Engineer: The target is a DUF4254 domain-containing protein from Nocardia, possibly just one domain of it: MTRQHLGPGTSHLPSATELLTAIGGRGAHGPVCCLAFALSQSYRDAGPAAERLRSRRRALIAEINTWSSLYLPAPTTGSRVYERTLGELIDGIAARAARAFHLLMYDDPAGVPMHTAWTRLAELSIAYGDLVRDIDSGRCCLPRVERRPFAGVGSSPTERQVL

The starting minibinder is: PKNDEEKLKVIKEFFKHTKEGLLEKLEKLKLSGDGGDDDNEPLIEELERLLERIEEFFESWEERLEE

This is the structural model for those sequences.
């Protein structure tokens, strides 16, 4: 199995803006943004399937972590290992975005819960952007995650994306 | 905190794209009112309310920065 065919968004972390745009439903390009959108949808789907949604989120987190293990460059000497996996970080952002949007729909716009939720989302988004810069410069790397192919034998249309 | 302006910038960027999409959806729903379809009216009202809440939120945010 060759490992050669990478789409333009496949080997590149999305910017904080691209990630938030995807989570907000305005368009997801590339595998990380598509997975982030799927995570955000799992938080917006309230209802009696709570365990299935939690299991789905765990699978999405694992797939993000597999992507990071496959496509991010090896750390340079002296890189600091970030304390969270990429999947954990993006999951936190998706959860906070879902809560922030939920409050925007019906809670007091001037209330403390609203401002707290949006402040938290902004803080995580800034931290994500800083992490991307630190990874790009070689100052930081993500924790390694054991890779495990989950897809069964059959078609996986998202397996390799072209430019 | 010293990064409050940066946080507001992030939030504004997020909503820039969201507001554009909501306004486009509103325009399409209002223009496609053919057939006297009441199904569009509740959605239009919900989207207009969301836009108003976004504006109220930013006004409140800017007042908090003053403190």

The structures and binding effects here are plausible, but all are computed rather than measured.

What does F to Y at position 14, in the binder's first helix, do?

Analyst: The modelled interaction is about unchanged, so the baseline stays. F14 rests against the target's L20, G24 and W118. The tyrosine cannot be placed reliably, leaving its contacts unknown.

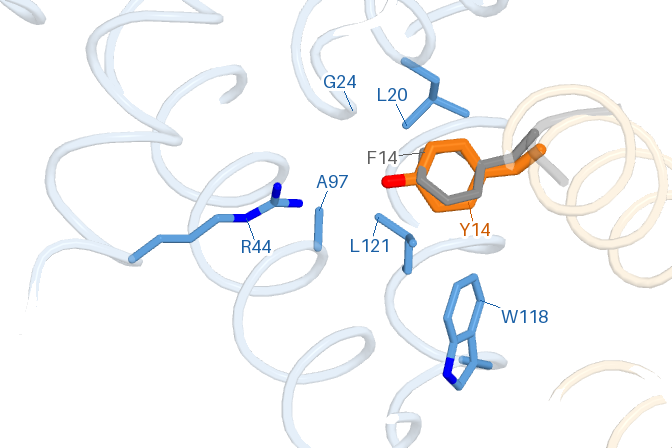
F to Y at position 14 near the target's L20, G24 and W118, with the old side chain gray, the new one orange and target residues blue. Here and below, any dashes link polar atoms that lie close in one sampled model; some don't hold up in repeat predictions, and the text doesn't count them.

Engineer: And R to E at position 53, in the second helix?

Analyst: The modelled interaction gets weaker, and the substitution is dropped. R53 hydrogen-bonds to the target's backbone at L104, M105 and D107. Glutamate's position is uncertain, but it cannot donate such bonds, which may explain the loss.

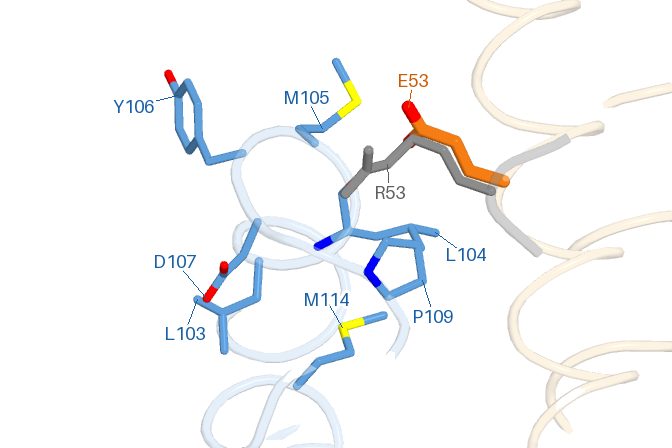
R to E at position 53, with the target's L104, M105 and D107.

Engineer: What about W to Y at position 61, further along that helix?

Analyst: This strengthens the modelled interaction and becomes the baseline. Tryptophan lies against the target's H115 and T119. Tyrosine keeps a ring on H115 and hydrogen-bonds to T119, so its hydroxyl probably suits this partly polar patch.

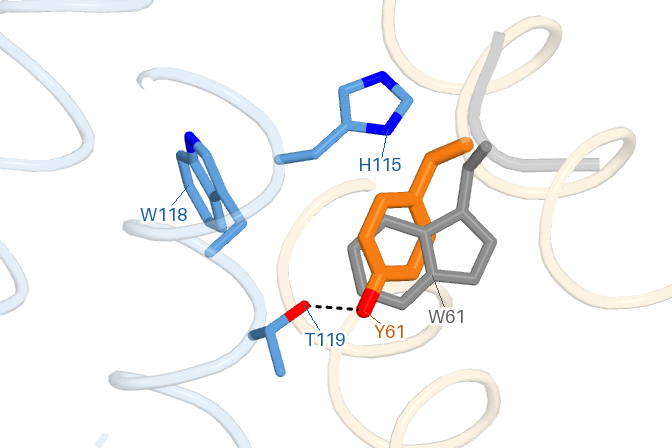
W to Y at position 61, with the target's H115, W118 and T119.

Engineer: With Y61 in place, how does F to Y at position 14 fare?

Analyst: The modelled interaction hardly moves, and F14 stays. Both rings touch the target's L20 and W118, while tyrosine trades F101 for L121. The added hydroxyl shows no hydrogen bond to the target.

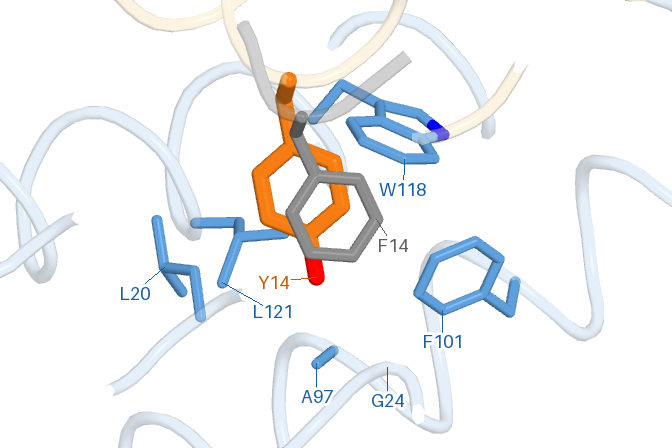
F to Y at position 14, with the target's L20, F101, W118 and L121.

Engineer: And R to E at position 53 on this baseline?

Analyst: The modelled interaction gets much weaker, so arginine remains. Here it bonds to the target's backbone at L104 and D107 and leans on P109. Glutamate again has no dependable placement, so blaming the missing bonds is an inference.

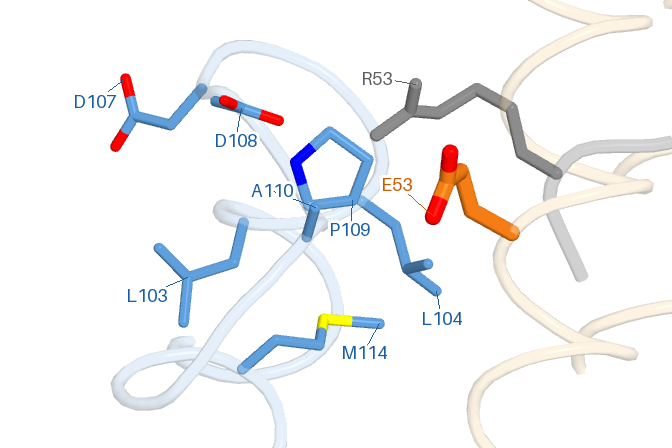
R to E at position 53, with the target's L104, D107 and P109.

Engineer: Suppose the candidate has R to Y at position 53 instead?

Analyst: It is rejected, with a far weaker modelled interaction. Tyrosine's position is also unresolved. A rigid ring with one hydroxyl presumably cannot replace arginine's flexible reach and multiple donors along the target's backbone.

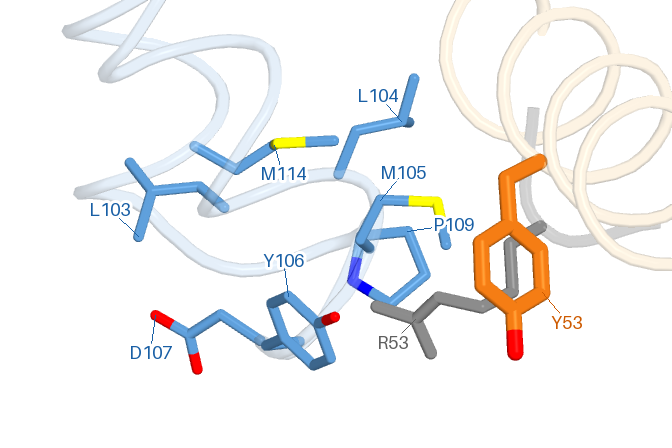
R to Y at position 53, with the target's L104, D107 and P109.

Engineer: What happens with F to S at position 57, in the second helix?

Analyst: The modelled interaction gets much stronger, giving a new baseline. Phenylalanine contacts the target's P109, M114, H115 and W118. Serine still touches P109, and hydrogen-bonds to its backbone and to W118. A small polar group seems to fit this spot better than a bulky ring. Elsewhere, the binder's I11 reaches the target's L121, and its R49 bonds to the M105 backbone.

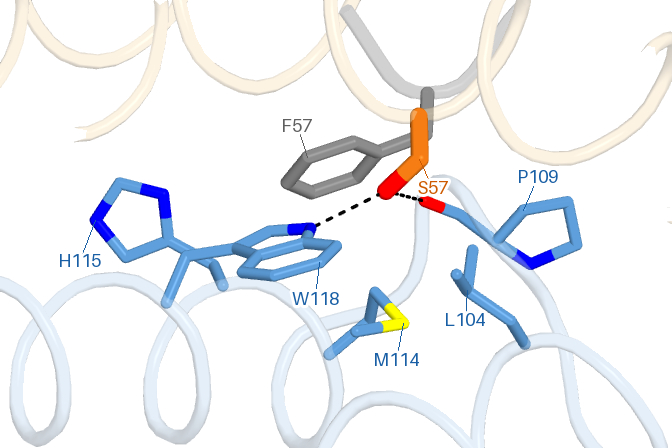
F to S at position 57, with the target's P109, M114, H115 and W118.

Engineer: How about R to P at position 53?

Analyst: That weakens the modelled interaction and is set aside. Proline keeps contact with the target's L104 and P109 but loses both backbone hydrogen bonds, and the binder's R49 loses its bond too. Packing alone appears insufficient, and proline may also strain the helix.

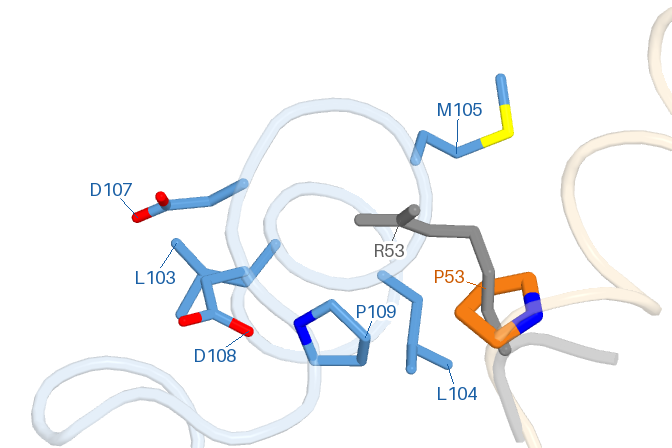
R to P at position 53, with the target's L104, D107 and P109.

Engineer: What if G to N at position 21 comes with E to F at position 46?

Analyst: Together they make the modelled interaction weaker, so neither is kept. The original residues only graze the target. N21, in the first helix, now meets the target's R26, and F46, in the second, meets M105. However, the binder's R49 and L50 lose their hold on M105. Neither substitution can be blamed individually.

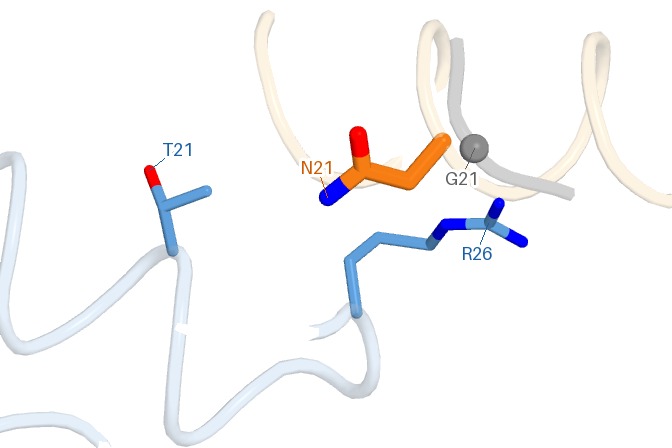
G to N at position 21, with the target's T21 and R26.

Engineer: And F to Y at position 14 with T to K at position 18, both in the first helix?

Analyst: The modelled interaction is essentially the same, and the baseline holds. Tyrosine keeps phenylalanine's contacts except the target's F101. Lysine touches F101, as threonine does, and adds the target's G24. The pair seems mostly to redistribute the packing.

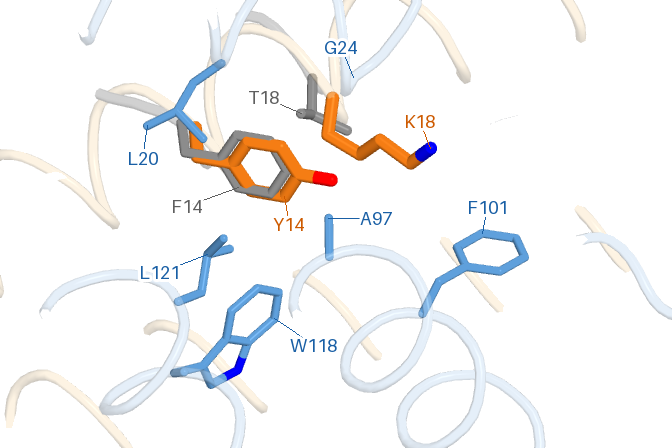
F to Y at position 14 and T to K at position 18, with the target's G24, F101 and W118.

Engineer: What does L to F at position 50, in the second helix, bring?

Analyst: No clear change in the modelled interaction, so leucine stays. Both residues sit on the target's hydrophobic L104 and M105. The ring also reaches F101, but the binder's I54 loses L104, perhaps cancelling the gain.

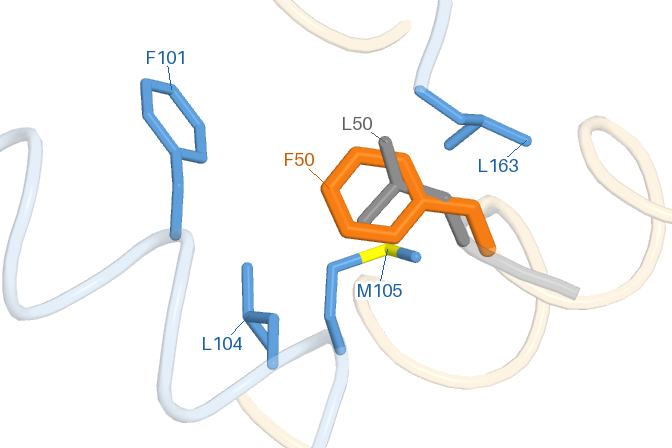
L to F at position 50, with the target's F101, L104 and M105.

Engineer: How does Y to Q at position 61 compare?

Analyst: The modelled interaction weakens sharply, and tyrosine is retained. Glutamine still touches the target's H115 and W118, but hydrogen-bonds to H115 and leaves T119. Given the tryptophan result, this site seems to favor a ring that also bonds to T119.

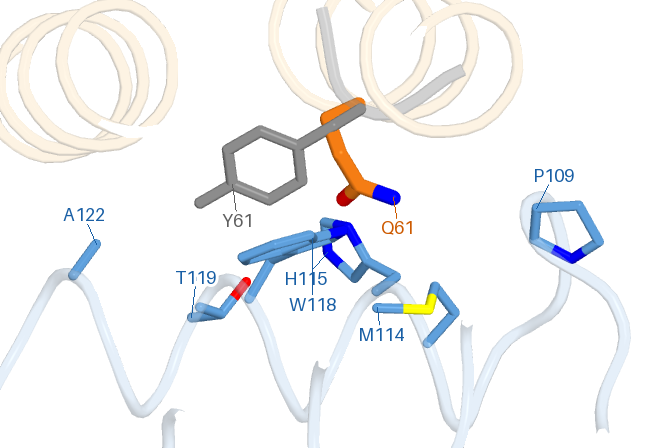
Y to Q at position 61, with the target's H115, W118 and T119.

Engineer: And S to A at position 57?

Analyst: A much weaker modelled interaction results, so serine stays. Alanine still touches the target's P109, but the hydrogen bonds to that backbone and to W118 disappear. The binder's K7 and F14 also lose some packing. Since alanine is essentially serine without the hydroxyl, smallness alone appears insufficient.

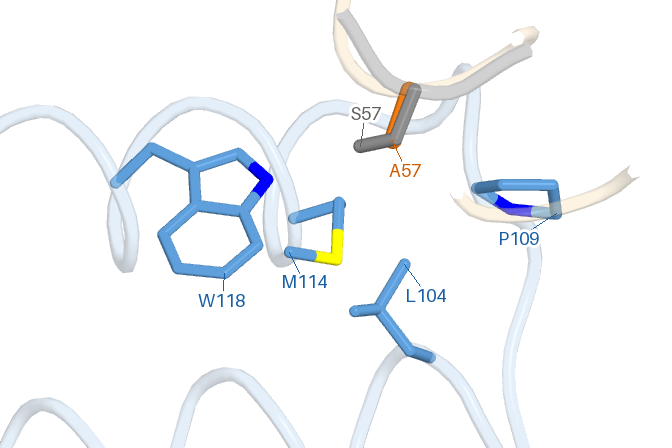
S to A at position 57, with the target's P109, M114 and W118.

Engineer: What about F to I at position 14?

Analyst: The modelled interaction gets weaker, and the candidate is discarded. Isoleucine keeps the target's L20 and L121 but loses G24, F101 and W118. A broad ring, whether phenylalanine or tyrosine, probably spans this hydrophobic surface better than a short branched chain.

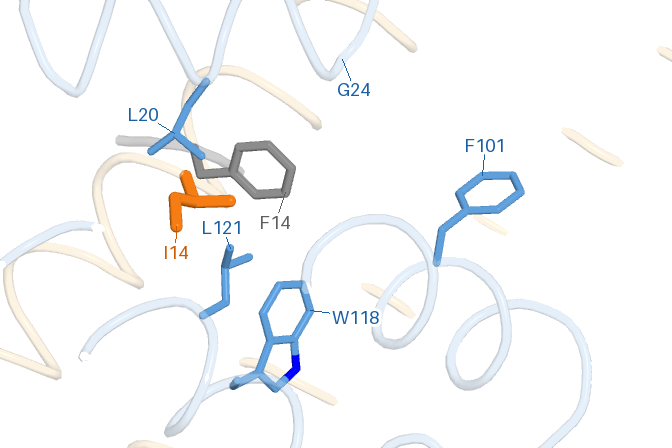
F to I at position 14, with the target's L20, G24, F101, W118 and L121.

Engineer: What comes of F to I at position 15 with S to D at position 60?

Analyst: The modelled interaction gets stronger, and both enter the baseline. Their partners are unchanged: the target's W118 for position 15 in the first helix, and A110 for position 60 in the second. The binder's I54 gains contact with W118, and S57 gains M114 while losing its bond to the P109 backbone. Closer packing may help, but the contacts don't settle the cause or which substitution matters.

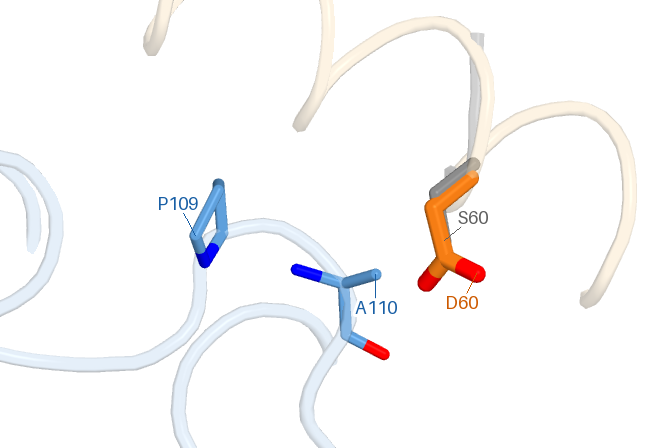
S to D at position 60, with the target's P109 and A110.

Engineer: And reverting S to F at position 57 on this baseline?

Analyst: The modelled interaction becomes far weaker, so the reversion is dropped. The ring contacts the target's L104, M114 and W118, but gives up P109 and the hydrogen bond to W118. The binder's I11, H17 and I54 each lose a contact, suggesting that bulk here also disturbs the wider fit.

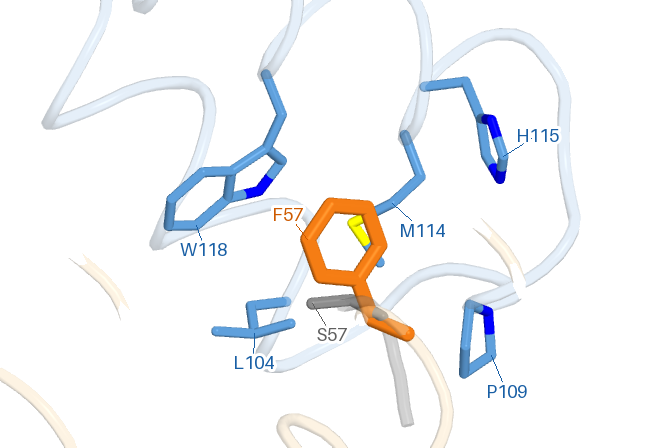
S to F at position 57, with the target's L104, P109, M114 and W118.

Engineer: What about T to K at position 18 with G to N at position 21?

Analyst: The modelled interaction stays about level, and neither is adopted. Both new residues hydrogen-bond to the target's G24 backbone. Lysine keeps F101, and asparagine settles against G25 and R26. Meanwhile, the binder's R49 loses its bond to M105 and its I54 leaves W118, possibly offsetting those additions.

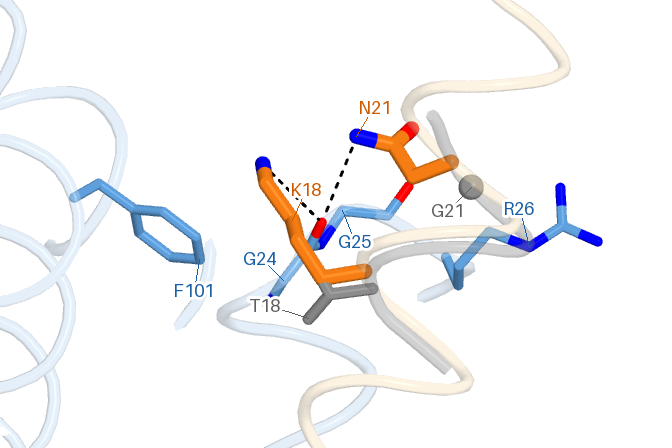
T to K at position 18 and G to N at position 21, with the target's G24, G25, R26 and F101.

Engineer: Which design comes out best overall?

Analyst: The one carrying I15, S57, D60 and Y61, whose modelled interaction is much stronger than the starting design's: PKNDEEKLKVIKEFIKHTKEGLLEKLEKLKLSGDGGDDDNEPLIEELERLLERIEESFEDYEERLEE

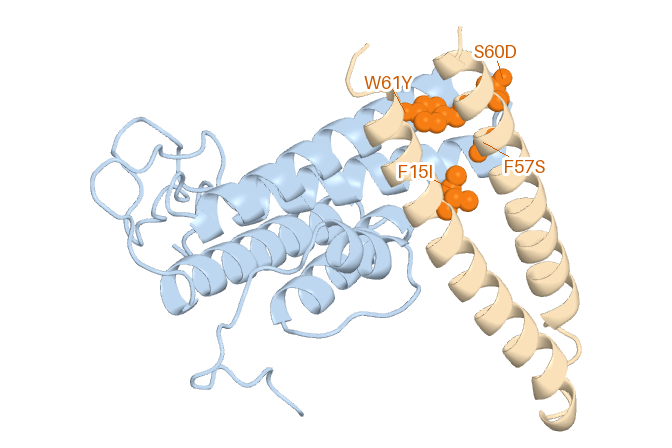
The final complex, with the target pale blue, the binder pale orange and side chains that differ from the start as orange spheres.

Engineer: So what does this target want from a binder?

Analyst: The predictions favor hydrophobic packing around the target's W118, supported by well-placed hydrogen bonds. On the binder, that means an aromatic ring at 14, with I11, I15 and I54 also against W118, and leucine or phenylalanine at 50 over L104 and M105. They favor arginine at 53 for the target's backbone at L104 and D107, serine at 57 to bond with W118, and tyrosine at 61 to cover H115 and bond with T119. I15 and D60 are supported only as a pair.

The predictions argue against glutamate, tyrosine or proline at 53, against adding bulk or removing the hydroxyl at 57, and against giving up the ring at 14 or 61. Extra contacts from positions 18, 21 and 46 bring no predicted gain in the combinations tried.